# A nanobody against a Clostridium zinc ribbon protein

A tryptophan, following a tyrosine and a histidine in a loop, is the most distinctive residue at this site on a zinc ribbon domain-containing protein from Clostridium. Its broad indole ring offers a binder ample surface to lean against.

Target sequence: MFCKACGKEVGDEDSFCKYCGKQLKEVEKDYTISYKILWYDMCYFGNREKIKEKGSFISTIKVSSMNKLDASSKAMYKIKEIYNDIYSNYHWREWNYIIMCIY

Starting nanobody: QVQLQESGGGLVQAGGSLRLSCAASGSSVSSLEMGWYRQAPGKQRELVAHSFKGGIIVYADSVKGRFTISRDNAKNTVYLQMNSLKPEDTAVYYCNAIEPLSKYYGGDYWGQGTQVTVSS

Predicted structure:
């Protein structure tokens, strides 16, 4: 294959260009994902449903991944796993999340 | 209704330690899922540590290894032990309790907060 940065021919298994040092293959590294949890607590007055309270908080999670897109996907699964386990028994809470930043 | 009172905040030098306490009334801490959140001026409220049913504890990545949540059922109190404090830990710290079996309202309760200030 050819290095996209310098144009010289390199080995197909090379992770870095031996001529210019440019990375040729993605390598696993640690990403920090900042996310926000949004929640809505419901109550009922007679036969009417009302939002009693709502709120949010931010937090972070670390994943090892090949790139930002893969890191985002892993973070989404981990956030859902954590908060589904936590909130599944809260009959009165609905929740969602937002990925804010990937570092 | 659950009422929460935080204490133990104050001024501390970087590298120091504090222990925050949250005394609960109106329900047993053994039936609550309790945690700590913090908010600095101009910033969004951040999860610090939350202890959930089944022994699940969630820590913010920024405090893992430095902060520890614990509870004392006999004193009806939840603690946050904060070690190796940094200036960026400066915030008002709020106790939160969730009553998962409440059937009347959402069972989410908050204290009034305690200030933690970490000087460099």
């Amino acid at each position: 294959m050819f290095c996209k940065a310098c144009g010289k021919e390199v080995g197909d298994e090379d992770s870095f260009c031996k001529y210019c040092g440019k990375q040729l293959k993605e390598v696993e590294k640690d990403y920090t994902i900042s996310y926000k949890i949004l929640w809505y607590d419901m109550c009922y007055f007679g036969n009417r449903e009302k939002i009693k309270e709502k709120g949010s908080f931010i937090s972070t999670i670390k994943v090892s991944s090949m790139n930002k897109l893969d890191a985002s996907s892993k973070a989404m699964y981990k956030i859902k796993e954590i908060y589904n386990d936590i909130y599944s028994n809260y009959h009165w809470r609905e929740w969602n999340y937002i990925i804010m930043c990937i570092y | 209704q659950v009422q929460l009172q935080e204490s133990g905040g104050g001024l501390v030098q970087a590298g120091g330690s504090l222990r925050l306490s949250c005394a609960a009334s109106g329900s047993s801490v053994s039936s609550l899922e309790m945690g700590w959140y913090r908010q600095a001026p101009g910033k969004q409220r951040e999860l610090v540590a939350h202890s959930f049913k089944g022994g699940i504890i969630v820590y913010a990545d920024s405090v893992k290894g430095r902060f520890t949540i614990s509870r004392d059922n006999a004193k009806n109190t939840v603690y946050l032990q904060m070690n190796s404090l940094k200036p960026e830990d400066t915030a008002v710290y709020y106790c939160n309790a969730i009553e998962p079996l409440s059937k009347y309202y959402g069972g989410d309760y908050w204290g009034q907060g305690t200030q933690v200030t970490v000087s460099s």

All structures and binding outcomes here were computed, and none was measured. Numbering is sequential along each chain rather than by an antibody scheme.

The starting nanobody laid its framework along a target strand, with R45 and L47 making backbone hydrogen bonds to target I58. Its CDR3 loop met target Y90, W92 and R93. Each trial applied swaps to the current lead, initially this design.

## Trial 1: V58D and S102V

Binder V58, in CDR2, grazed target I82, Y83 and I86, while S102, in CDR3, brushed target W92. For binding to the target, the pair was predicted to be detrimental. No reliable pose emerged. Aspartate may have been costly to bury beside that nonpolar helix face, though its effect was not isolated.

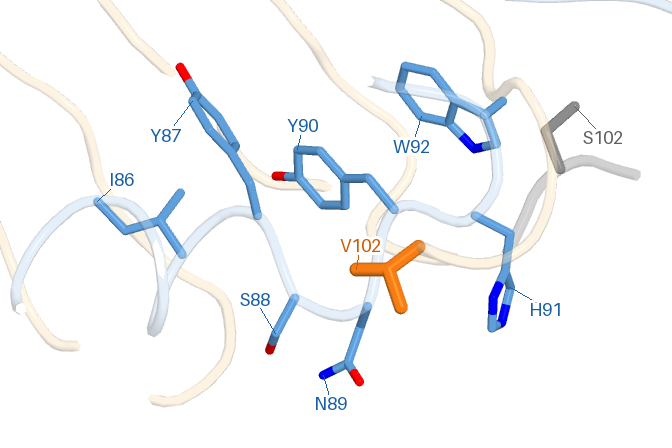
S102V near target Y90, H91 and W92, with the old side chain gray, the new one orange and target residues blue. Each close-up shows one of several predicted models, with close polar atoms joined by dashes; the discussion ignores those that don't recur across predictions.

## Trial 2: S102R and Y105L

Binder S102 lay at the edge of target W92, and Y105 rested against target C43 and F45. Relative to the current lead, the swaps seemed to disfavor the modelled complex. The variant could not be placed with confidence, so lost aromatic contact and crowding by arginine remained only possibilities.

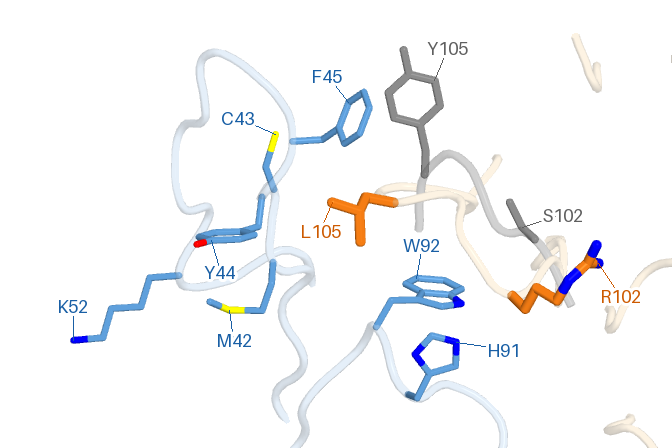
Y105L and S102R near target C43, F45 and W92.

## Trial 3: L101I and Y104W

In the binder's CDR3, L101 had no steady partner and Y104 only skimmed target C43. Taken as a whole, the variant was predicted to bind more tightly than the current lead, and both swaps were carried forward.

Binder W104 settled against target Y44 and H91, and K103 gained contact with H91, while Y105 left target C43 and F45. Since I101 still had no steady partner, the larger indole was the likelier cause, although it was not tested alone.

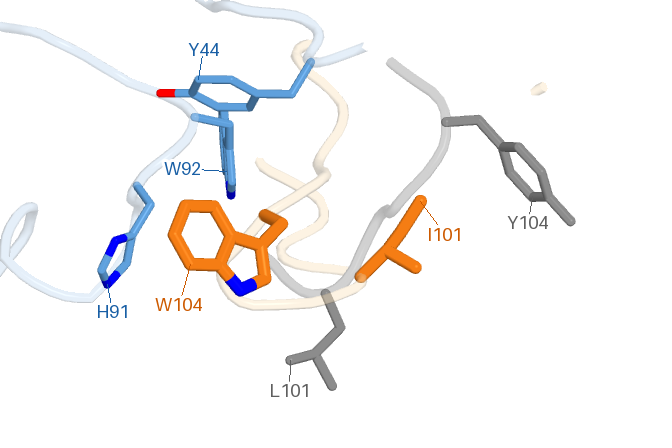
Y104W and L101I near target Y44, H91 and W92.

## Trial 4: F52L, I98L, G106L and G107S

Binder F52 contacted target I86, and I98 lay against target Y90 and W92. The G106 backbone hydrogen-bonded to target K52, while G107 grazed target K52 and W92. Against the target, this variant was predicted to perform far worse than the current lead. Its pose was uncertain. Glycine allows backbone angles other residues resist, so replacing both may have strained CDR3.

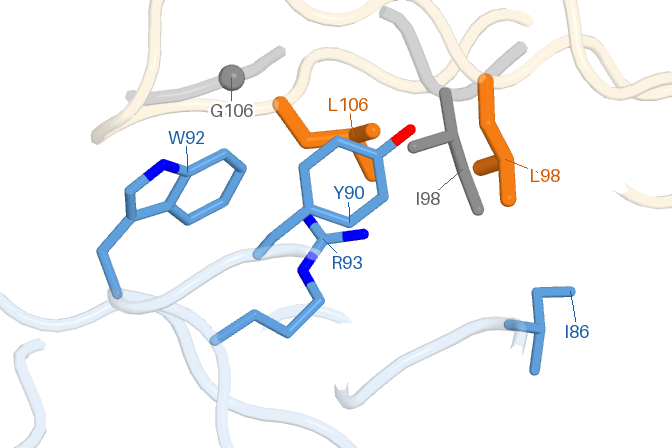
G106L and I98L near target Y90, W92 and R93.

## Trial 5: I98L and K103P

Binder I98 touched target Y90 and W92, and K103 lay against target H91, also bonding to it backbone to backbone. Here the swaps lowered predicted binding. Leucine moves a side-chain branch and proline restricts the backbone, but without a dependable pose neither could be singled out.

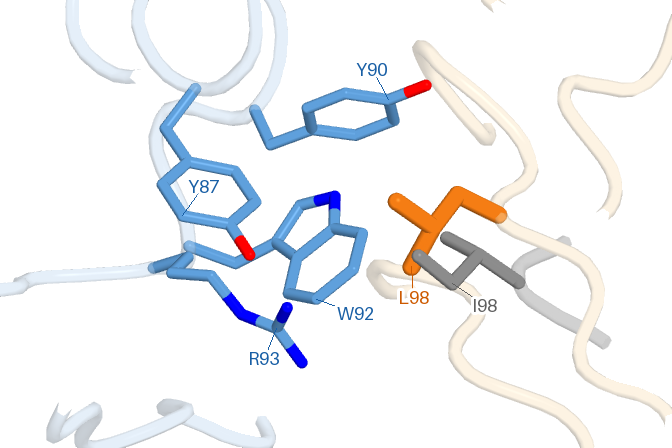
I98L near target Y87, Y90, W92 and R93.

## Trial 6: I98L and D108E

Alongside the aromatic contacts of binder I98, D108 formed a salt bridge with target R93, touched target W39 and sat near the like-charged target D41. For binding, the pair was predicted to be strongly detrimental. No convincing complex formed. Glutamate keeps the charge but reaches farther, which may have upset its placement between an attractive and a repulsive neighbor.

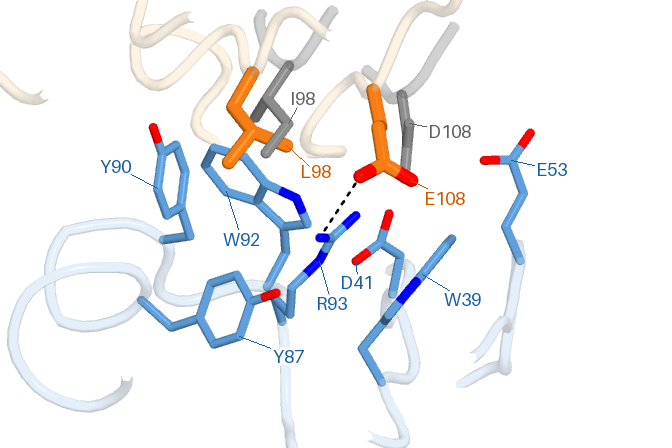
D108E and I98L near target W39, D41, W92 and R93.

## Trial 7: I56L, S102E, Y105F and G107Y

Binder I56 met target I86, and the S102 backbone hydrogen-bonded to target W92. Binder Y105 and G107 lightly touched target K52 and W92. Relative to the current lead, the swaps seemed to weigh heavily against the modelled complex. The binding mode was unresolved, leaving no contacts to explain the loss.

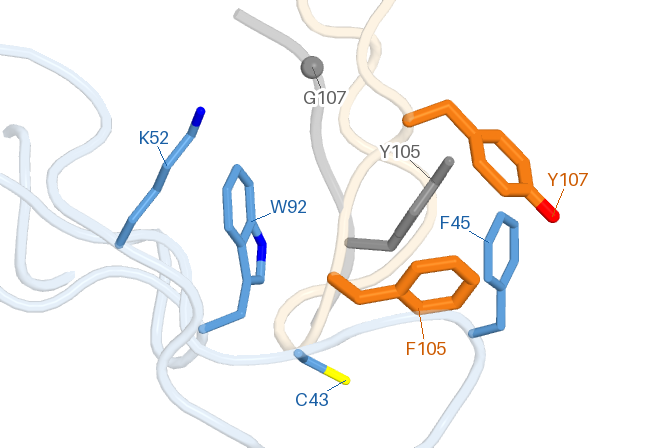
Y105F and G107Y near target F45, K52 and W92.

## Trial 8: K103P and Y105R

Binder K103 held target H91 through contact and a backbone bond, whereas Y105 only skirted target K52 and W92. The variant was expected to bind far less tightly than the current lead. It found no trustworthy pose, and the cause could not be assigned to either swap.

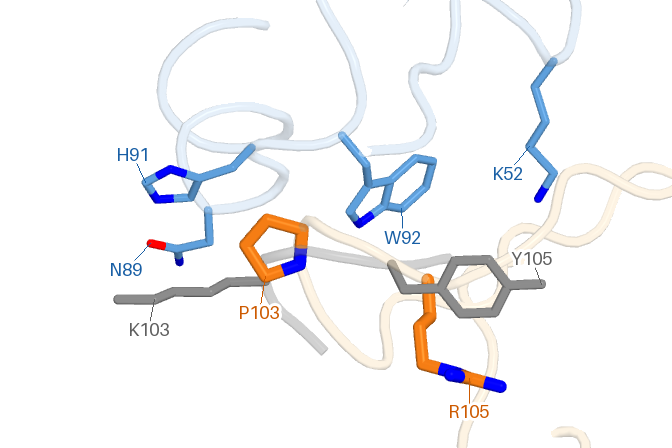
K103P and Y105R near target K52, H91 and W92.

## Trial 9: E33D and K103P

Binder E33, in CDR1, hydrogen-bonded to target Y90, while K103 engaged target H91. Against the target, the variant was predicted to perform worse than the current lead. Its placement was doubtful. A shorter acid and a stiffer loop might have fitted this lead poorly, but no contacts confirmed that.

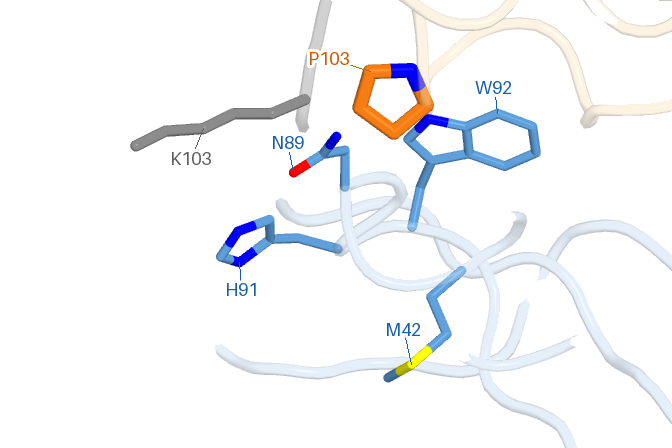
K103P near target N89, H91 and W92.

## Trial 10: K103P and D108E

Binder K103 adjoined target H91, and D108 paired with target R93. Here the swaps sharply lowered predicted binding, and no firm pose resulted. Both variants containing D108E had fallen further than the one combining their other swaps, I98L and K103P, which hinted that the acid's length mattered.

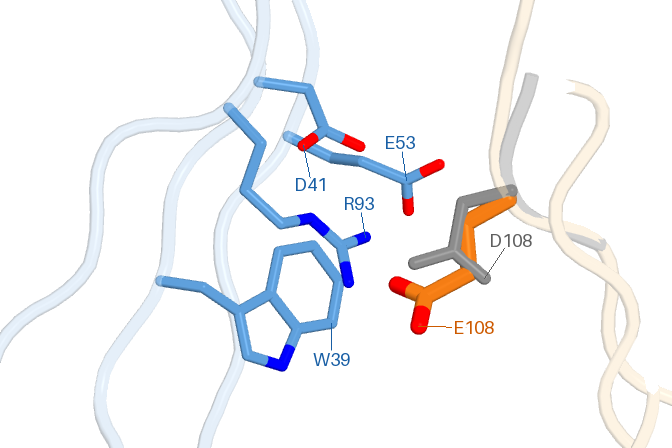
D108E near target W39, D41, E53 and R93.

## Trial 11: K103W and W104S

Binder K103 and W104 both lay against target H91, with W104 also touching target Y44. For binding, the pair was predicted to be highly detrimental. No credible pose was found. Serine could hardly cover the surface the indole had, and a tryptophan one position earlier apparently did not compensate.

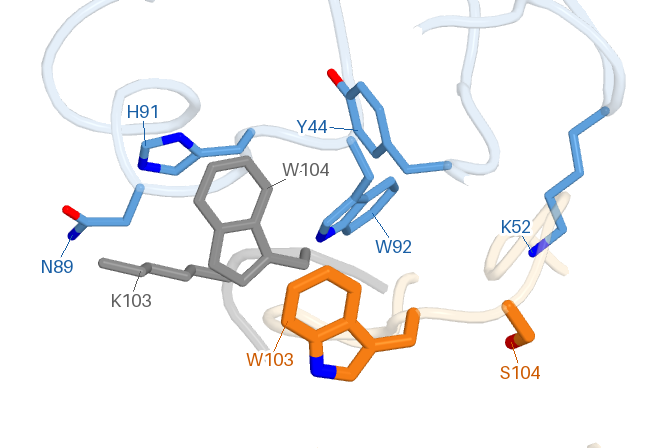
K103W and W104S near target Y44, H91 and W92.

## Trial 12: F52H, I98L, Y105R and G107F

Binder F52 leaned on target I86, and I98 on target Y90 and W92, while Y105 and G107 brushed target K52 and W92. Relative to the current lead, the swaps seemed to favor the modelled complex, and all four were kept.

Binder L98 now nestled against target Y87, W92 and R93, whereas H52, R105 and F107 made only glancing contacts. Binder L47 gained a backbone hydrogen bond to target S59 and contact with target Y83, and H50 reached target I86. Binder R45 and D61 lost hydrogen bonds to the backbone of target S56 and K62, respectively. The nanobody may have reseated more snugly against the helix. I98L and Y105R had both appeared in losing variants, so the credit belonged to the combination.

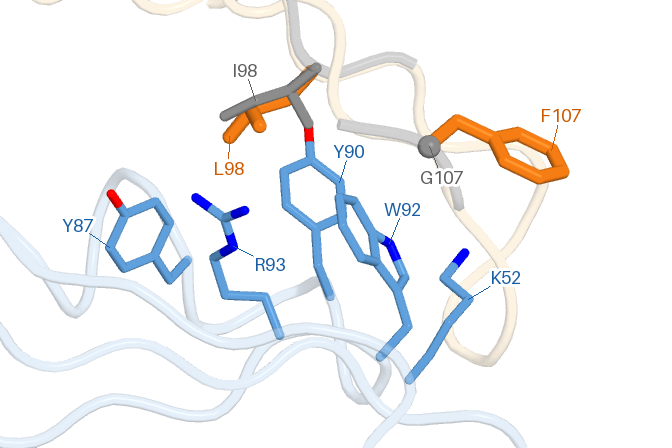
I98L and G107F near target K52, Y87, W92 and R93.

## Trial 13: V58I, L98I, W104Y and D108P

Binder V58 touched target I82, and L98 met target Y87, W92 and R93. Binder W104 covered target Y44 and H91, and D108 bridged to target R93. The variant was predicted to bind much less tightly than the current lead. Its pose was unreliable. Shrinking the ring at 104 and removing the salt bridge's acid were both plausible costs.

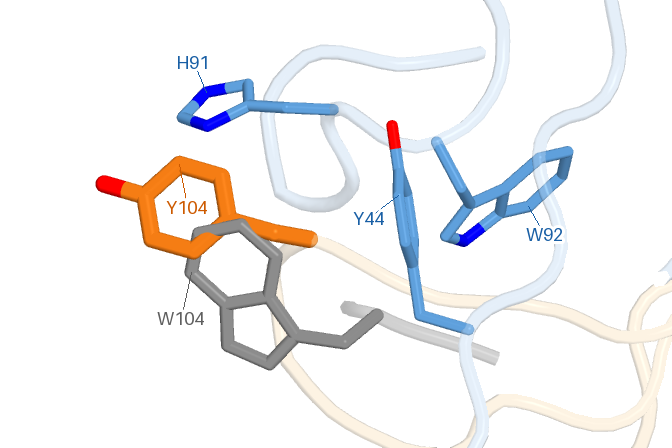
W104Y near target Y44, H91 and W92.

## Trial 14: W104M and G106A

Binder W104 rested on target Y44 and H91, and the G106 backbone bonded to target K52. Against the target, the variant was predicted to perform far worse than the current lead. It had no well-defined placement. Flexible methionine may have been a poor substitute for a flat ring, or alanine may have hindered the loop's turn.

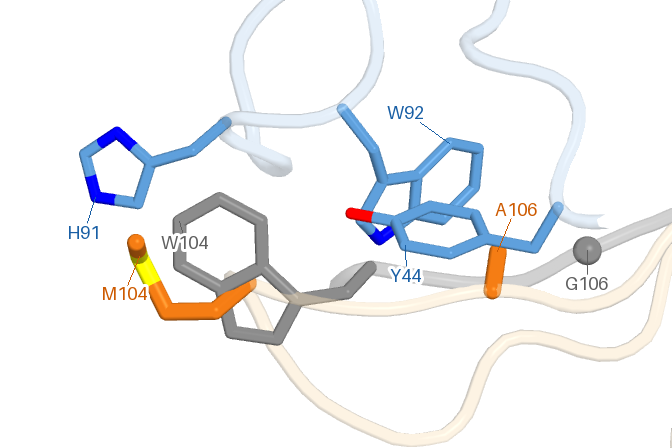
W104M and G106A near target Y44, H91 and W92.

## Trial 15: P100A and R105I

Binder P100 sat against target Y90, and R105 grazed target W92. Here the swaps greatly lowered predicted binding.

Binder A100 touched target Y90 and W92, I105 still grazed W92, and D61 gained a salt bridge with target K62. However, binder E33 lost its hydrogen bond and contact with target Y90, and L47 lost its bond to target S59. Removing proline may have loosened CDR3 and shifted these more distant contacts.

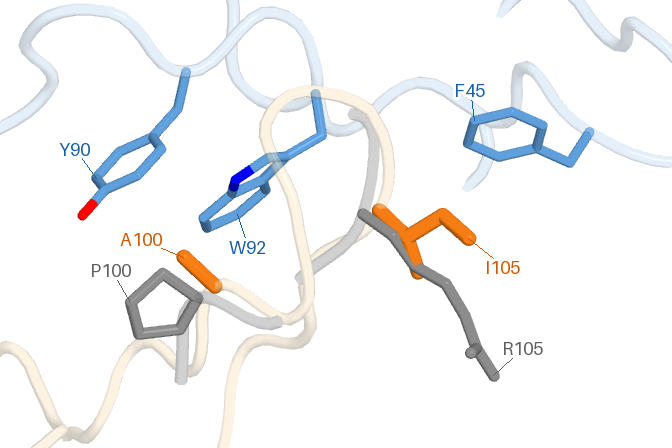
P100A and R105I near target F45, Y90 and W92.

## Trial 16: S102A and R105H

Binder S102 and R105 each made only slight contact with target W92. For binding, the pair was predicted to be severely detrimental. No confident placement emerged, and the sparse original contacts did not explain so large a loss.

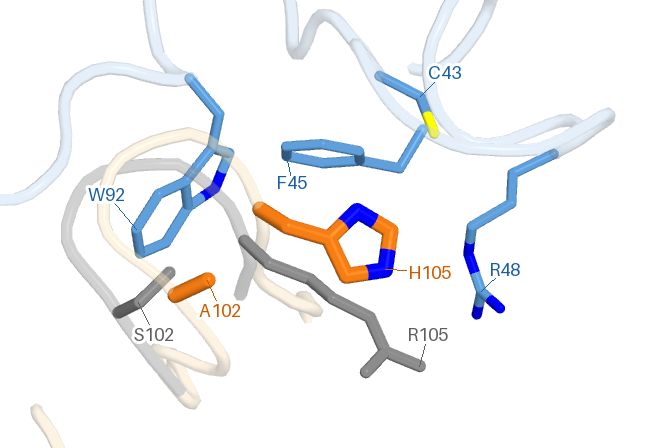
R105H and S102A near target F45, R48 and W92.

## Trial 17: E33D and K103P

Binder E33 touched and hydrogen-bonded to target Y90. Binder K103 lay against target H91 and made backbone bonds with target H91 and W92. Relative to the current lead, the swaps seemed to favor the modelled complex, and both were retained.

Binder D33 preserved the Y90 interactions, P103 kept the backbone bonds despite losing the packing against H91, and H52 pressed closer to target I86. The same pair had lost in trial 9. Proline may have stabilized a loop shape that became suitable only after the swaps of trial 12.

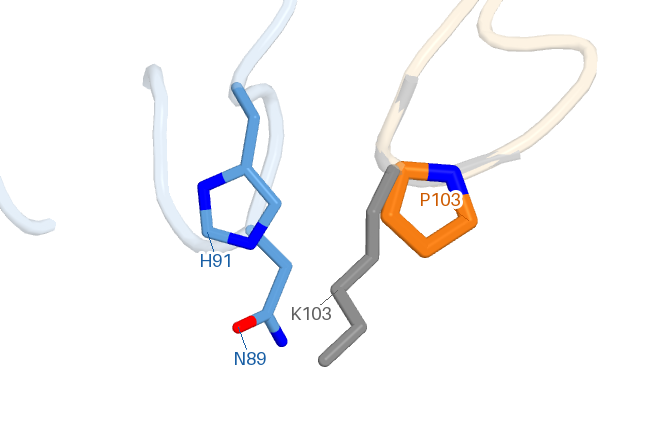
K103P near target N89 and H91.

## What the target wants from a binder

The best design came from trial 17, combining E33D, F52H, I98L, L101I, K103P, Y104W, Y105R and G107F. It had a confidently modelled interface and was predicted to bind far better than the start.

Final nanobody: QVQLQESGGGLVQAGGSLRLSCAASGSSVSSLDMGWYRQAPGKQRELVAHSHKGGIIVYADSVKGRFTISRDNAKNTVYLQMNSLKPEDTAVYYCNALEPISPWRGFDYWGQGTQVTVSS

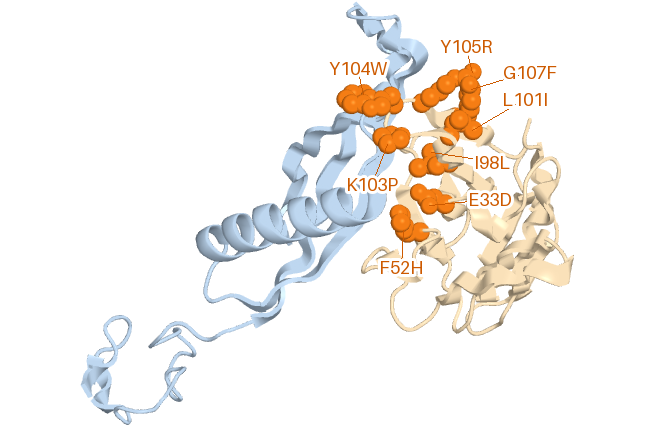
The whole final complex, with the target pale blue, the binder pale orange and the changed side chains as orange spheres.

The predictions favor a framework that pairs with the target strand, through backbone bonds from binder R45 and L47 to target I58, with binder Y37 and L47 against target F57. Along the target helix, they favor nonpolar V58 beside I82 and the rings of binder H50 and H52 beside I86.

Around the target's aromatic loop, they favor tryptophan at binder 104 against Y44 and H91, leucine at 98 against Y87, W92 and R93, and proline at 100 against Y90. An acid at binder 33 hydrogen-bonds to target Y90, the backbone at 103 bonds to target H91 and W92, and aspartate at 108 pairs with target R93.

The predictions disfavor smaller side chains at binder 104, a charge at 58, and replacement of P100, S102, G106 or D108, although each of these changes was tested only alongside others. D33, L98, P103 and R105 were favored only in particular combinations and should not be assumed to transfer to another binder.